User: The target is the bacterial esterase TesA.

Target sequence: MKPFPLALPFAVVLLYSGALRSLYAQAAVPAPARERRILVLGDSLAAGLGVEPQQAFPALLQHKITQAGWPDRVVNAGVSGDTSADGLARIDWLLKQPIDVLILELGGNDGLRGLTASATKTNLQEIIDRVENKYPQAQIVLAGMQMPPNMGQDYLDAFRRIFPELAESNHAALVPFLLEGVGGRPELNQPDRIHPTAEGHKIVADNVWKVLKPLLERR

Starting minibinder: SDEEVREFFRERYKEARKELKGDKDAKERALDEMVEYAWDNDKGNDVYQVVFELVSEFYKELDR

Backbone model:
């Protein structure tokens, strides 16, 4: 890590007239640490269905970033009910704003609806491609998803493989199982047994943070 | 509130339609303006939530 460069003009701020003061203030003030834009492209999990927005995992990630003293900002683009195709449908609009980190949290609704695993993988790949084509330095965090055991073993296996395969082929960071420690636990899910409680969201945020934190520590 | 943000969208859309003939172009400009507002303001997360719902509905309807 390079040392922070000395802000040459800070020591000479306030020596002279208004125009010179403005020049010295600009020159004396070190460039602010760059805000990285972290986009969460997701579904009801990211949107925080059934909890307050500040209790959803994207807001909890922002809290962790703020506590670390970093200027990075999380933009929560979660929309309840979205599939991977729905996310793809809006990606070009989302790309009008810079993206430094994409947290890609889609596919759960695809799986619950029994959409083909290959179609889900194709849609997620296209989202990654469009982000990387427009912002070649953007980093991808892929949220790994698994389906409940009642979906049939062949489907479960195909669906589970989507996420590590995409992460490998795209050199993306992987949250191996987003709902690790939450899935299947009634006390951490709402009555629908699908959407986490506020307490469940804390665990989800921790699962993402294990992967996101090292990424943000790098320049 | 949710309704206040949706009214904000409708006002931005109405203003855009004074200059833009196409419904798609006017909606996109209105949404772009709301995102710029959301980035710069303390209530931005409330605005983002509604914007992304509108964007999702809009692009689903375009039948891409």
């Amino acid at each position: 890590m390079k040392p922070f460069p000395l802000a040459l003009p800070f020591a000479v701020v306030l020596l002279y007239s208004g125009a010179l003061r403005s020049l010295y203030a600009q020159a004396a003030v070190p460039a602010p640490a760059r805000e990285r834009r972290i986009l969460v492209l997701g579904d009801s999990l990211a949107a925080g269905l059934g909890v307050e927005p500040q209790q959803a995992f994207p807001a909890l990630l922002q809290h962790k970033i703020t506590q670390a003293g970093w200027p990075d900002r999380v933009v929560n683009a979660g929309v309840s009910g979205d599939t991977s195709a729905d996310g793809l449908a809006r990606i070009d609009w989302l790309l009008k704003q810079p993206i430094d980190v994409l947290i890609l949290e889609l596919g759960g609704n695809d799986g619950l609806r029994g959409l083909t695993a290959s179609a889900t993988k194709t849609n997620l790949q296209e989202i990654i491609d469009r982000v990387e084509n427009k912002y070649p330095q953007a980093q991808i965090v892929l949220a790994g998803m698994q389906m409940p055991p009642n979906m049939g073993q062949d489907y479960l296996d195909a669906f589970r493989r989507i996420f590590p395969e995409l992460a490998e082929s795209n050199h993306a960071a992987l949250v191996p199982f987003l709902l690790e420690g939450v899935g299947g636990r009634p006390e951490l899910n709402q009555p629908d047994r699908i959407h986490p409680t506020a307490e469940g969201h804390k665990i989800v945020a921790d699962n993402v943070w294990k992967v996101l934190k090292p990424l943000l520590e790098r320049r | 509130s949710d309704e206040e943000v949706r009214e904000f969208f409708r006002e931005r859309y109405k203003e855009a339609r004074k200059e833009l003939k196409g419904d798609k172009d006017a909606k996109e400009r209105a949404l772009d303006e709301m995102v710029e507002y959301a980035w710069d303001n303390d209530k931005g997360n409330d605005v983002y939530q509604v914007v992304f719902e509108l964007v999702s509905e809009f692009y689903k309807e375009l039948d891409r």

Reply: All structures and binding changes described here are predictions, not measurements.

User: What do V55E and Y59Q do together?

Reply: Predicted affinity decreases sharply. In the starting binder's third helix, Val55 and Tyr59 lie against the target's Arg90 and Trp93, with Tyr59 also reaching Ala89. The mutant cannot be placed reliably. Polar replacements probably cover the tryptophan poorly, though neither mutation is tested alone.

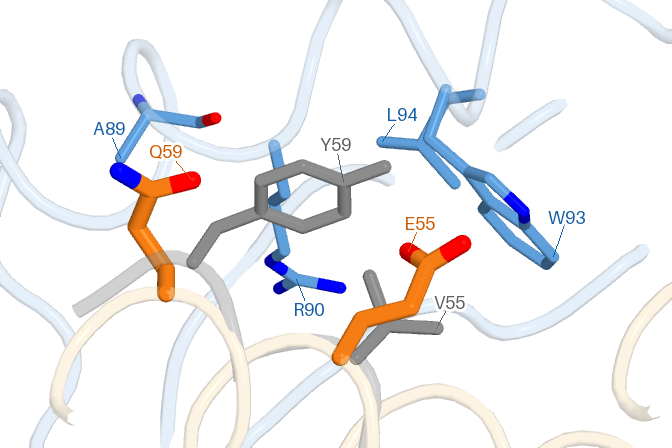
V55E and Y59Q overlaid on the earlier pose, with old side chains gray, new ones orange, and target Ala89, Arg90, Trp93 and Leu94 blue. The close-ups each come from a single predicted structure, whose polar contacts are dashed; the text goes by what most predictions agree on, which may be fewer bonds.

User: What about V35L with Y48V?

Reply: This mutant ranks about the same and is not kept. In helix 2, Leu35 retains valine's contacts with target Trp93 and Gln97 and adds Leu94. In helix 3, Val48 meets target Val75, as tyrosine does. The binder shifts and, among other changes, loses its Lys60 salt bridge to target Asp86, so gains and losses may cancel.

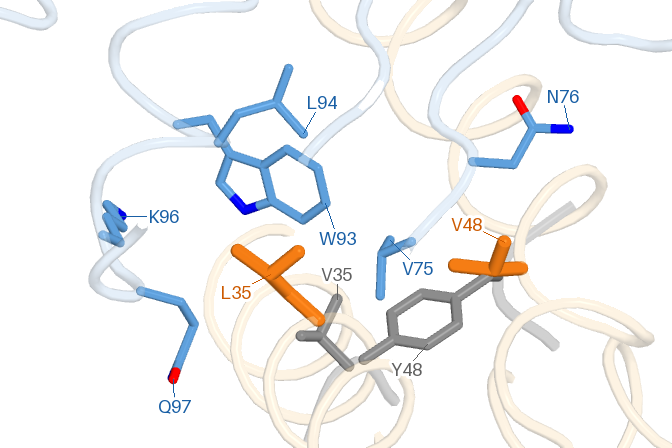
V35L and Y48V near target Val75, Trp93, Leu94 and Gln97.

User: And E28Y?

Reply: It is a far poorer predicted binder. Glu28, in binder helix 2, only grazes target Trp93 and Lys96, yet tyrosine leaves no dependable binding arrangement. Losing a negative charge near the lysine may contribute.

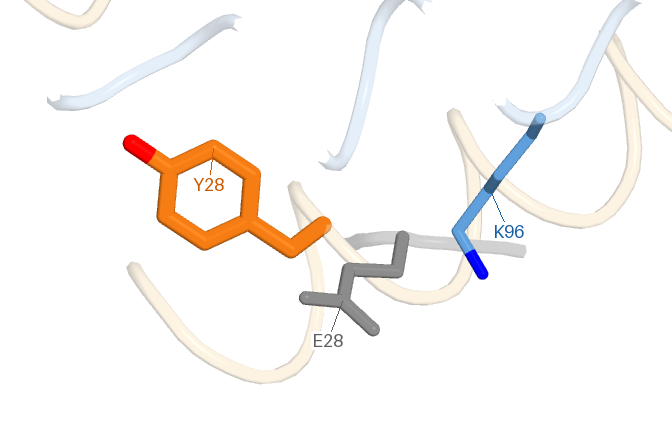
E28Y beside target Lys96.

User: How does W39T with S56F fare?

Reply: The pair is predicted to impair binding severely. Binder Trp39 rests on target Arg37, Arg73 and Val75, with a backbone hydrogen bond to Arg73. Binder Ser56 touches target Val79 and hydrogen-bonds to Asp82. The mutant's placement is uncertain, perhaps because threonine covers too little surface or phenylalanine crowds a small polar site.

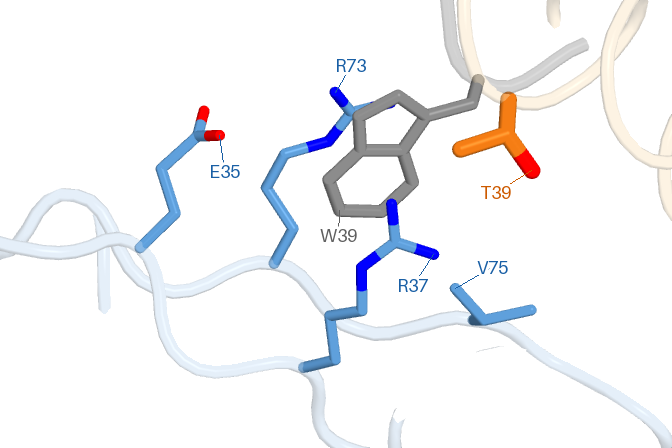
W39T overlaid on the earlier pose, with target Glu35, Arg37, Arg73 and Val75.

User: What does E28Q do?

Reply: It ranks much worse. Like glutamate, Gln28 merely brushes target Trp93 and Lys96. Binder Val35 loses target Gln97, while binder Asp42 and Tyr48 gain polar contacts with target Arg73. This hardly explains so large a drop, but both replacements at position 28 remove a negative charge, suggesting that attraction to Lys96 matters.

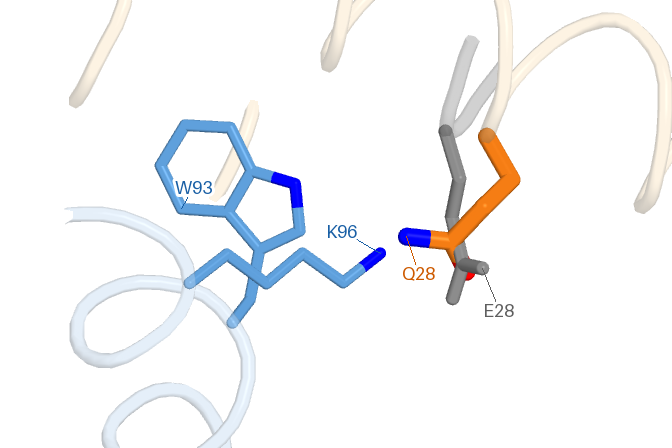
E28Q with target Trp93 and Lys96.

User: What about V35Y?

Reply: Predicted affinity increases greatly, and this becomes the working design. Binder Tyr35 keeps valine's contacts with target Trp93 and Gln97, reaches Leu94 and hydrogen-bonds to its backbone. Nearby, binder Trp39 trades target Arg73 for Gln97. Leucine also reaches Leu94 in the earlier double mutant without a net gain, so the advantage plausibly comes from tyrosine's broad ring and hydroxyl.

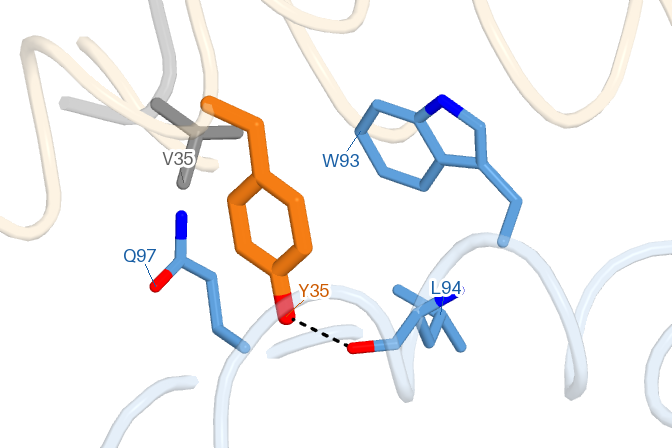
V35Y with target Trp93, Leu94 and Gln97.

User: And L31R?

Reply: This mutation is expected to reduce affinity strongly. Both leucine and arginine contact target Trp93 from helix 2, but the mutant loses the working design's salt bridge between binder Glu28 and target Lys96, plus some packing elsewhere. Binder Asn45 gains hydrogen bonds to the target backbone. A positive charge near Lys96 may be unfavorable enough to outweigh them.

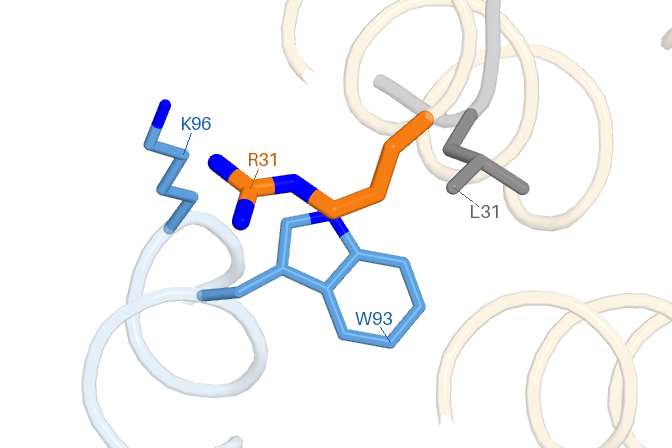
L31R beside target Trp93 and Lys96.

User: What happens with N45I?

Reply: Predicted affinity is essentially unchanged, so asparagine stays. In binder helix 3, Asn45 skims target Asn76, whereas isoleucine settles against target Pro53 and Gln54. That extra packing seems to offer no net benefit.

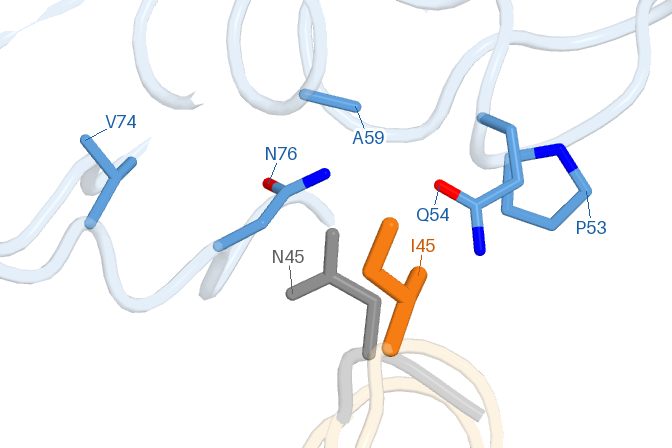
N45I among target Pro53, Gln54, Val74 and Asn76.

User: How about E36P with S56T?

Reply: The mutant ranks far worse. In the working design, Glu36 lightly touches target Gln97, and Ser56 meets target Val79 and Asp82. No trustworthy pose emerges after the change. Proline could disrupt helix 2, and branched threonine could fit poorly in serine's place, but their effects cannot be separated.

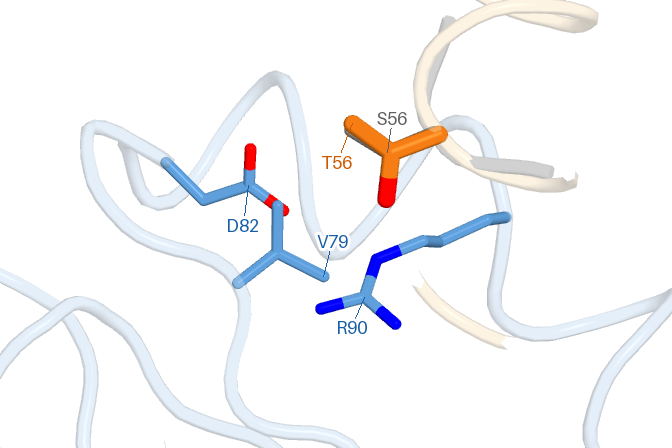
S56T overlaid on the earlier pose, with target Val79, Asp82 and Arg90.

User: What do D32S and Y35S do?

Reply: They are predicted to impair binding greatly. Binder Asp32 hydrogen-bonds to target Trp93 and forms a salt bridge with Lys96, while Ser32 scarcely reaches either. Binder Ser35 retains only Trp93, losing Leu94 and Gln97. Serine appears too short to replace these helix 2 interactions.

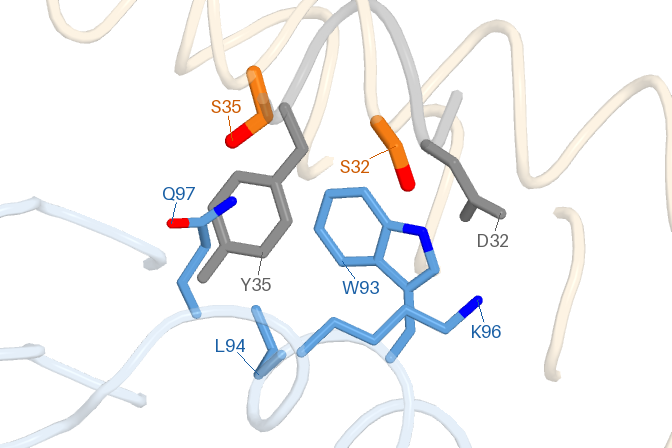
D32S and Y35S with target Trp93, Leu94, Lys96 and Gln97.

User: And F9Y with E57A?

Reply: This is a better predicted binder, and both mutations join the working design. Neither position 9 in helix 1 nor position 57 in helix 3 contacts the target consistently, before or after. Binder Asn45 gains hydrogen bonds to the backbone of target Val74 and Asn76, while binder Val55 loses target Arg90. The benefit may be indirect, and the contacts do not show which mutation supplies it.

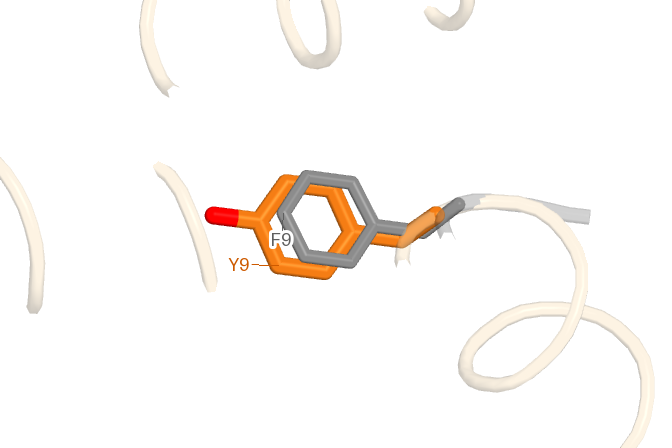
F9Y, with no target residue close enough to draw.

User: What about D42N with Y48E?

Reply: Predicted affinity decreases steeply. In a binder loop, Asp42 pairs with target Arg37, although it also sits near the like-charged target Glu35. Asn42 instead hydrogen-bonds to target Arg73. Binder Glu48 forms a salt bridge with that same arginine, giving up tyrosine's contact with target Val75, and the Asn45 hydrogen bonds vanish. The Arg73 contacts apparently cannot compensate.

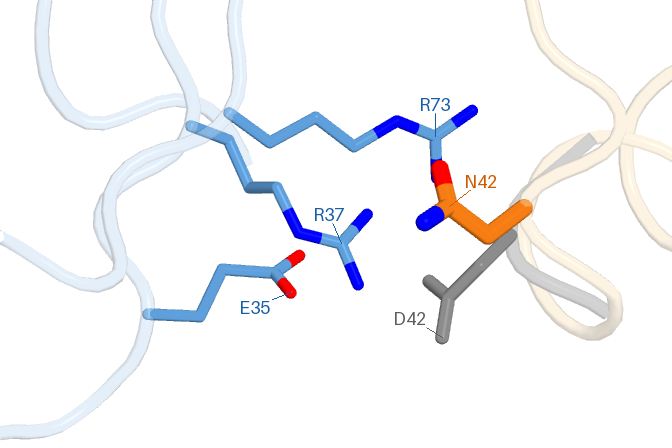
D42N with target Glu35, Arg37 and Arg73.

User: How does E36Q compare?

Reply: It ranks about level with the working design and is not adopted. Binder Gln36 turns glutamate's glancing contact with target Gln97 into a hydrogen bond, which may gain little over bonding to water.

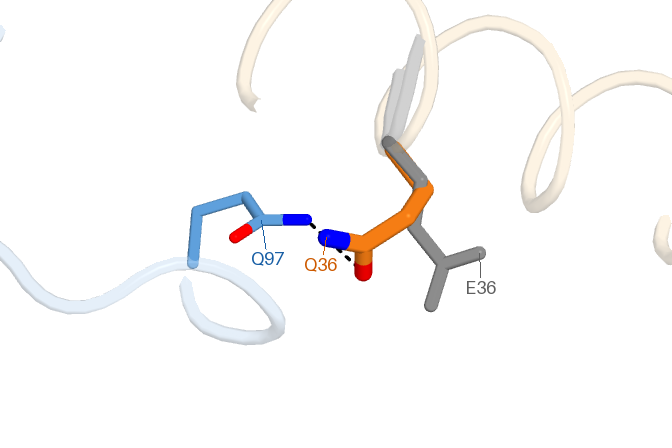
E36Q beside target Gln97.

User: And Y48E with D63A?

Reply: The pair is expected to reduce affinity. Binder Glu48 again swaps target Val75 for Arg73, and the binder loses its Asp42 salt bridge and Asn45 hydrogen bonds. Late in helix 3, Ala63 drops aspartate's faint contact with target Ala89. Both Glu48 mutants rank worse, which casts suspicion on that charge without isolating it.

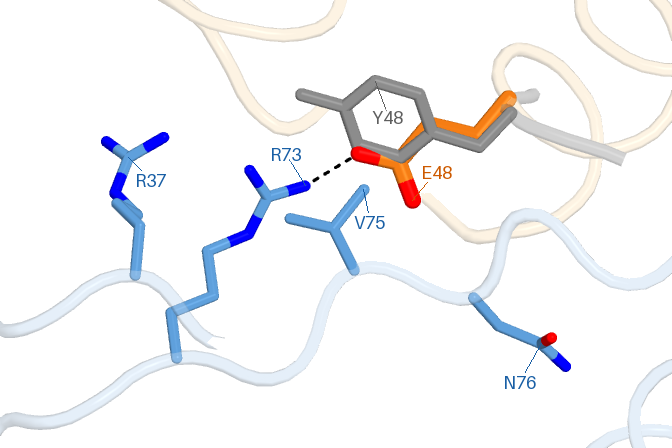
Y48E with target Arg37, Arg73, Val75 and Asn76.

User: What happens with Y9F and Y35V?

Reply: Restoring these starting residues gives a much poorer predicted binder. Position 9 still has no lasting target contact. Binder Val35 keeps target Trp93 and Gln97 but loses both the packing and the hydrogen bond at Leu94. Given the earlier result for V35Y alone, position 35 probably explains much of the decline.

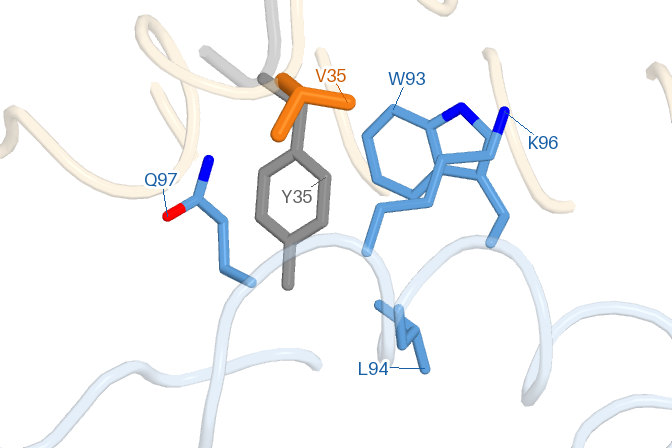
Y35V with target Trp93, Leu94, Lys96 and Gln97.

User: What about D32E with S56W?

Reply: This mutant ranks far worse. Binder Glu32 preserves the salt bridge to target Lys96 but loses the hydrogen bond to Trp93. Binder Trp56 spreads over target Val79, Arg90 and Leu94, forfeiting serine's bond to Asp82. Its bulk may displace binder Tyr59, which loses target Ala89 and Arg90, though either mutation could be responsible for the drop.

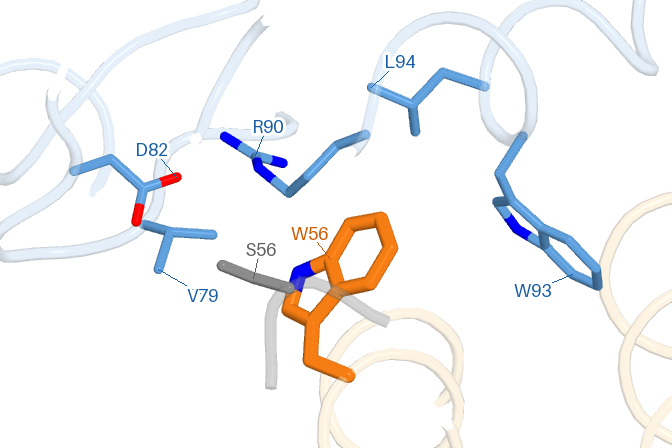
S56W among target Val79, Asp82, Arg90, Trp93 and Leu94.

User: Which design is best overall?

Reply: The working design carrying V35Y, F9Y and E57A, which ranks far better than the start.

Final sequence: SDEEVREFYRERYKEARKELKGDKDAKERALDEMYEYAWDNDKGNDVYQVVFELVSAFYKELDR

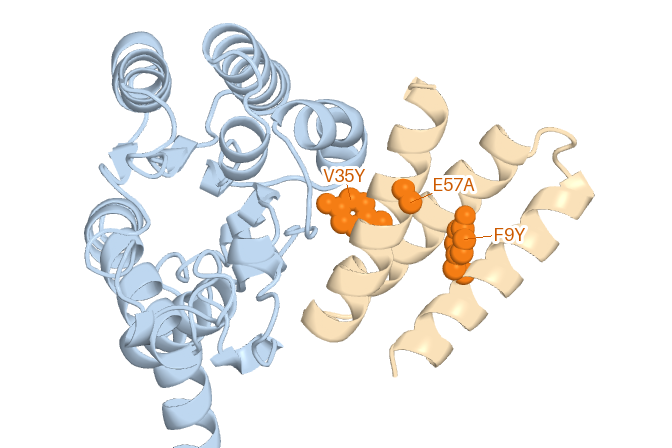
The final complex, with the target pale blue, the binder pale orange, and the side chains changed by F9Y, V35Y and E57A as orange spheres.

User: What does this target want from a binder?

Reply: The predictions favor surrounding target Trp93 with nonpolar and aromatic side chains, here binder Leu31, Tyr35, Phe52, Val55 and Tyr59. Tyrosine at 35 has the clearest support, combining packing with a hydrogen bond to the target's Leu94 backbone. Binder Trp39 and Tyr48 extend the interface over target Val75, although valine at 48 is tolerated alongside V35L.

Around this core, they favor binder Glu28 and Asp32 facing target Lys96, and a small hydrogen-bonding Ser56 beside target Asp82. Binder Lys60 pairs with target Asp82 and Asp86, though its value, like that of Phe52, is inferred only from contacts.

They disfavor removing the charge at binder position 28 or placing arginine at 31. Double mutants also argue, less directly, against shrinking 35 or 39, replacing Asp32, enlarging 56, putting proline at 36, or swapping the packing residues at 48, 55 and 59 for acidic or amide side chains. An added contact alone does not guarantee higher predicted affinity.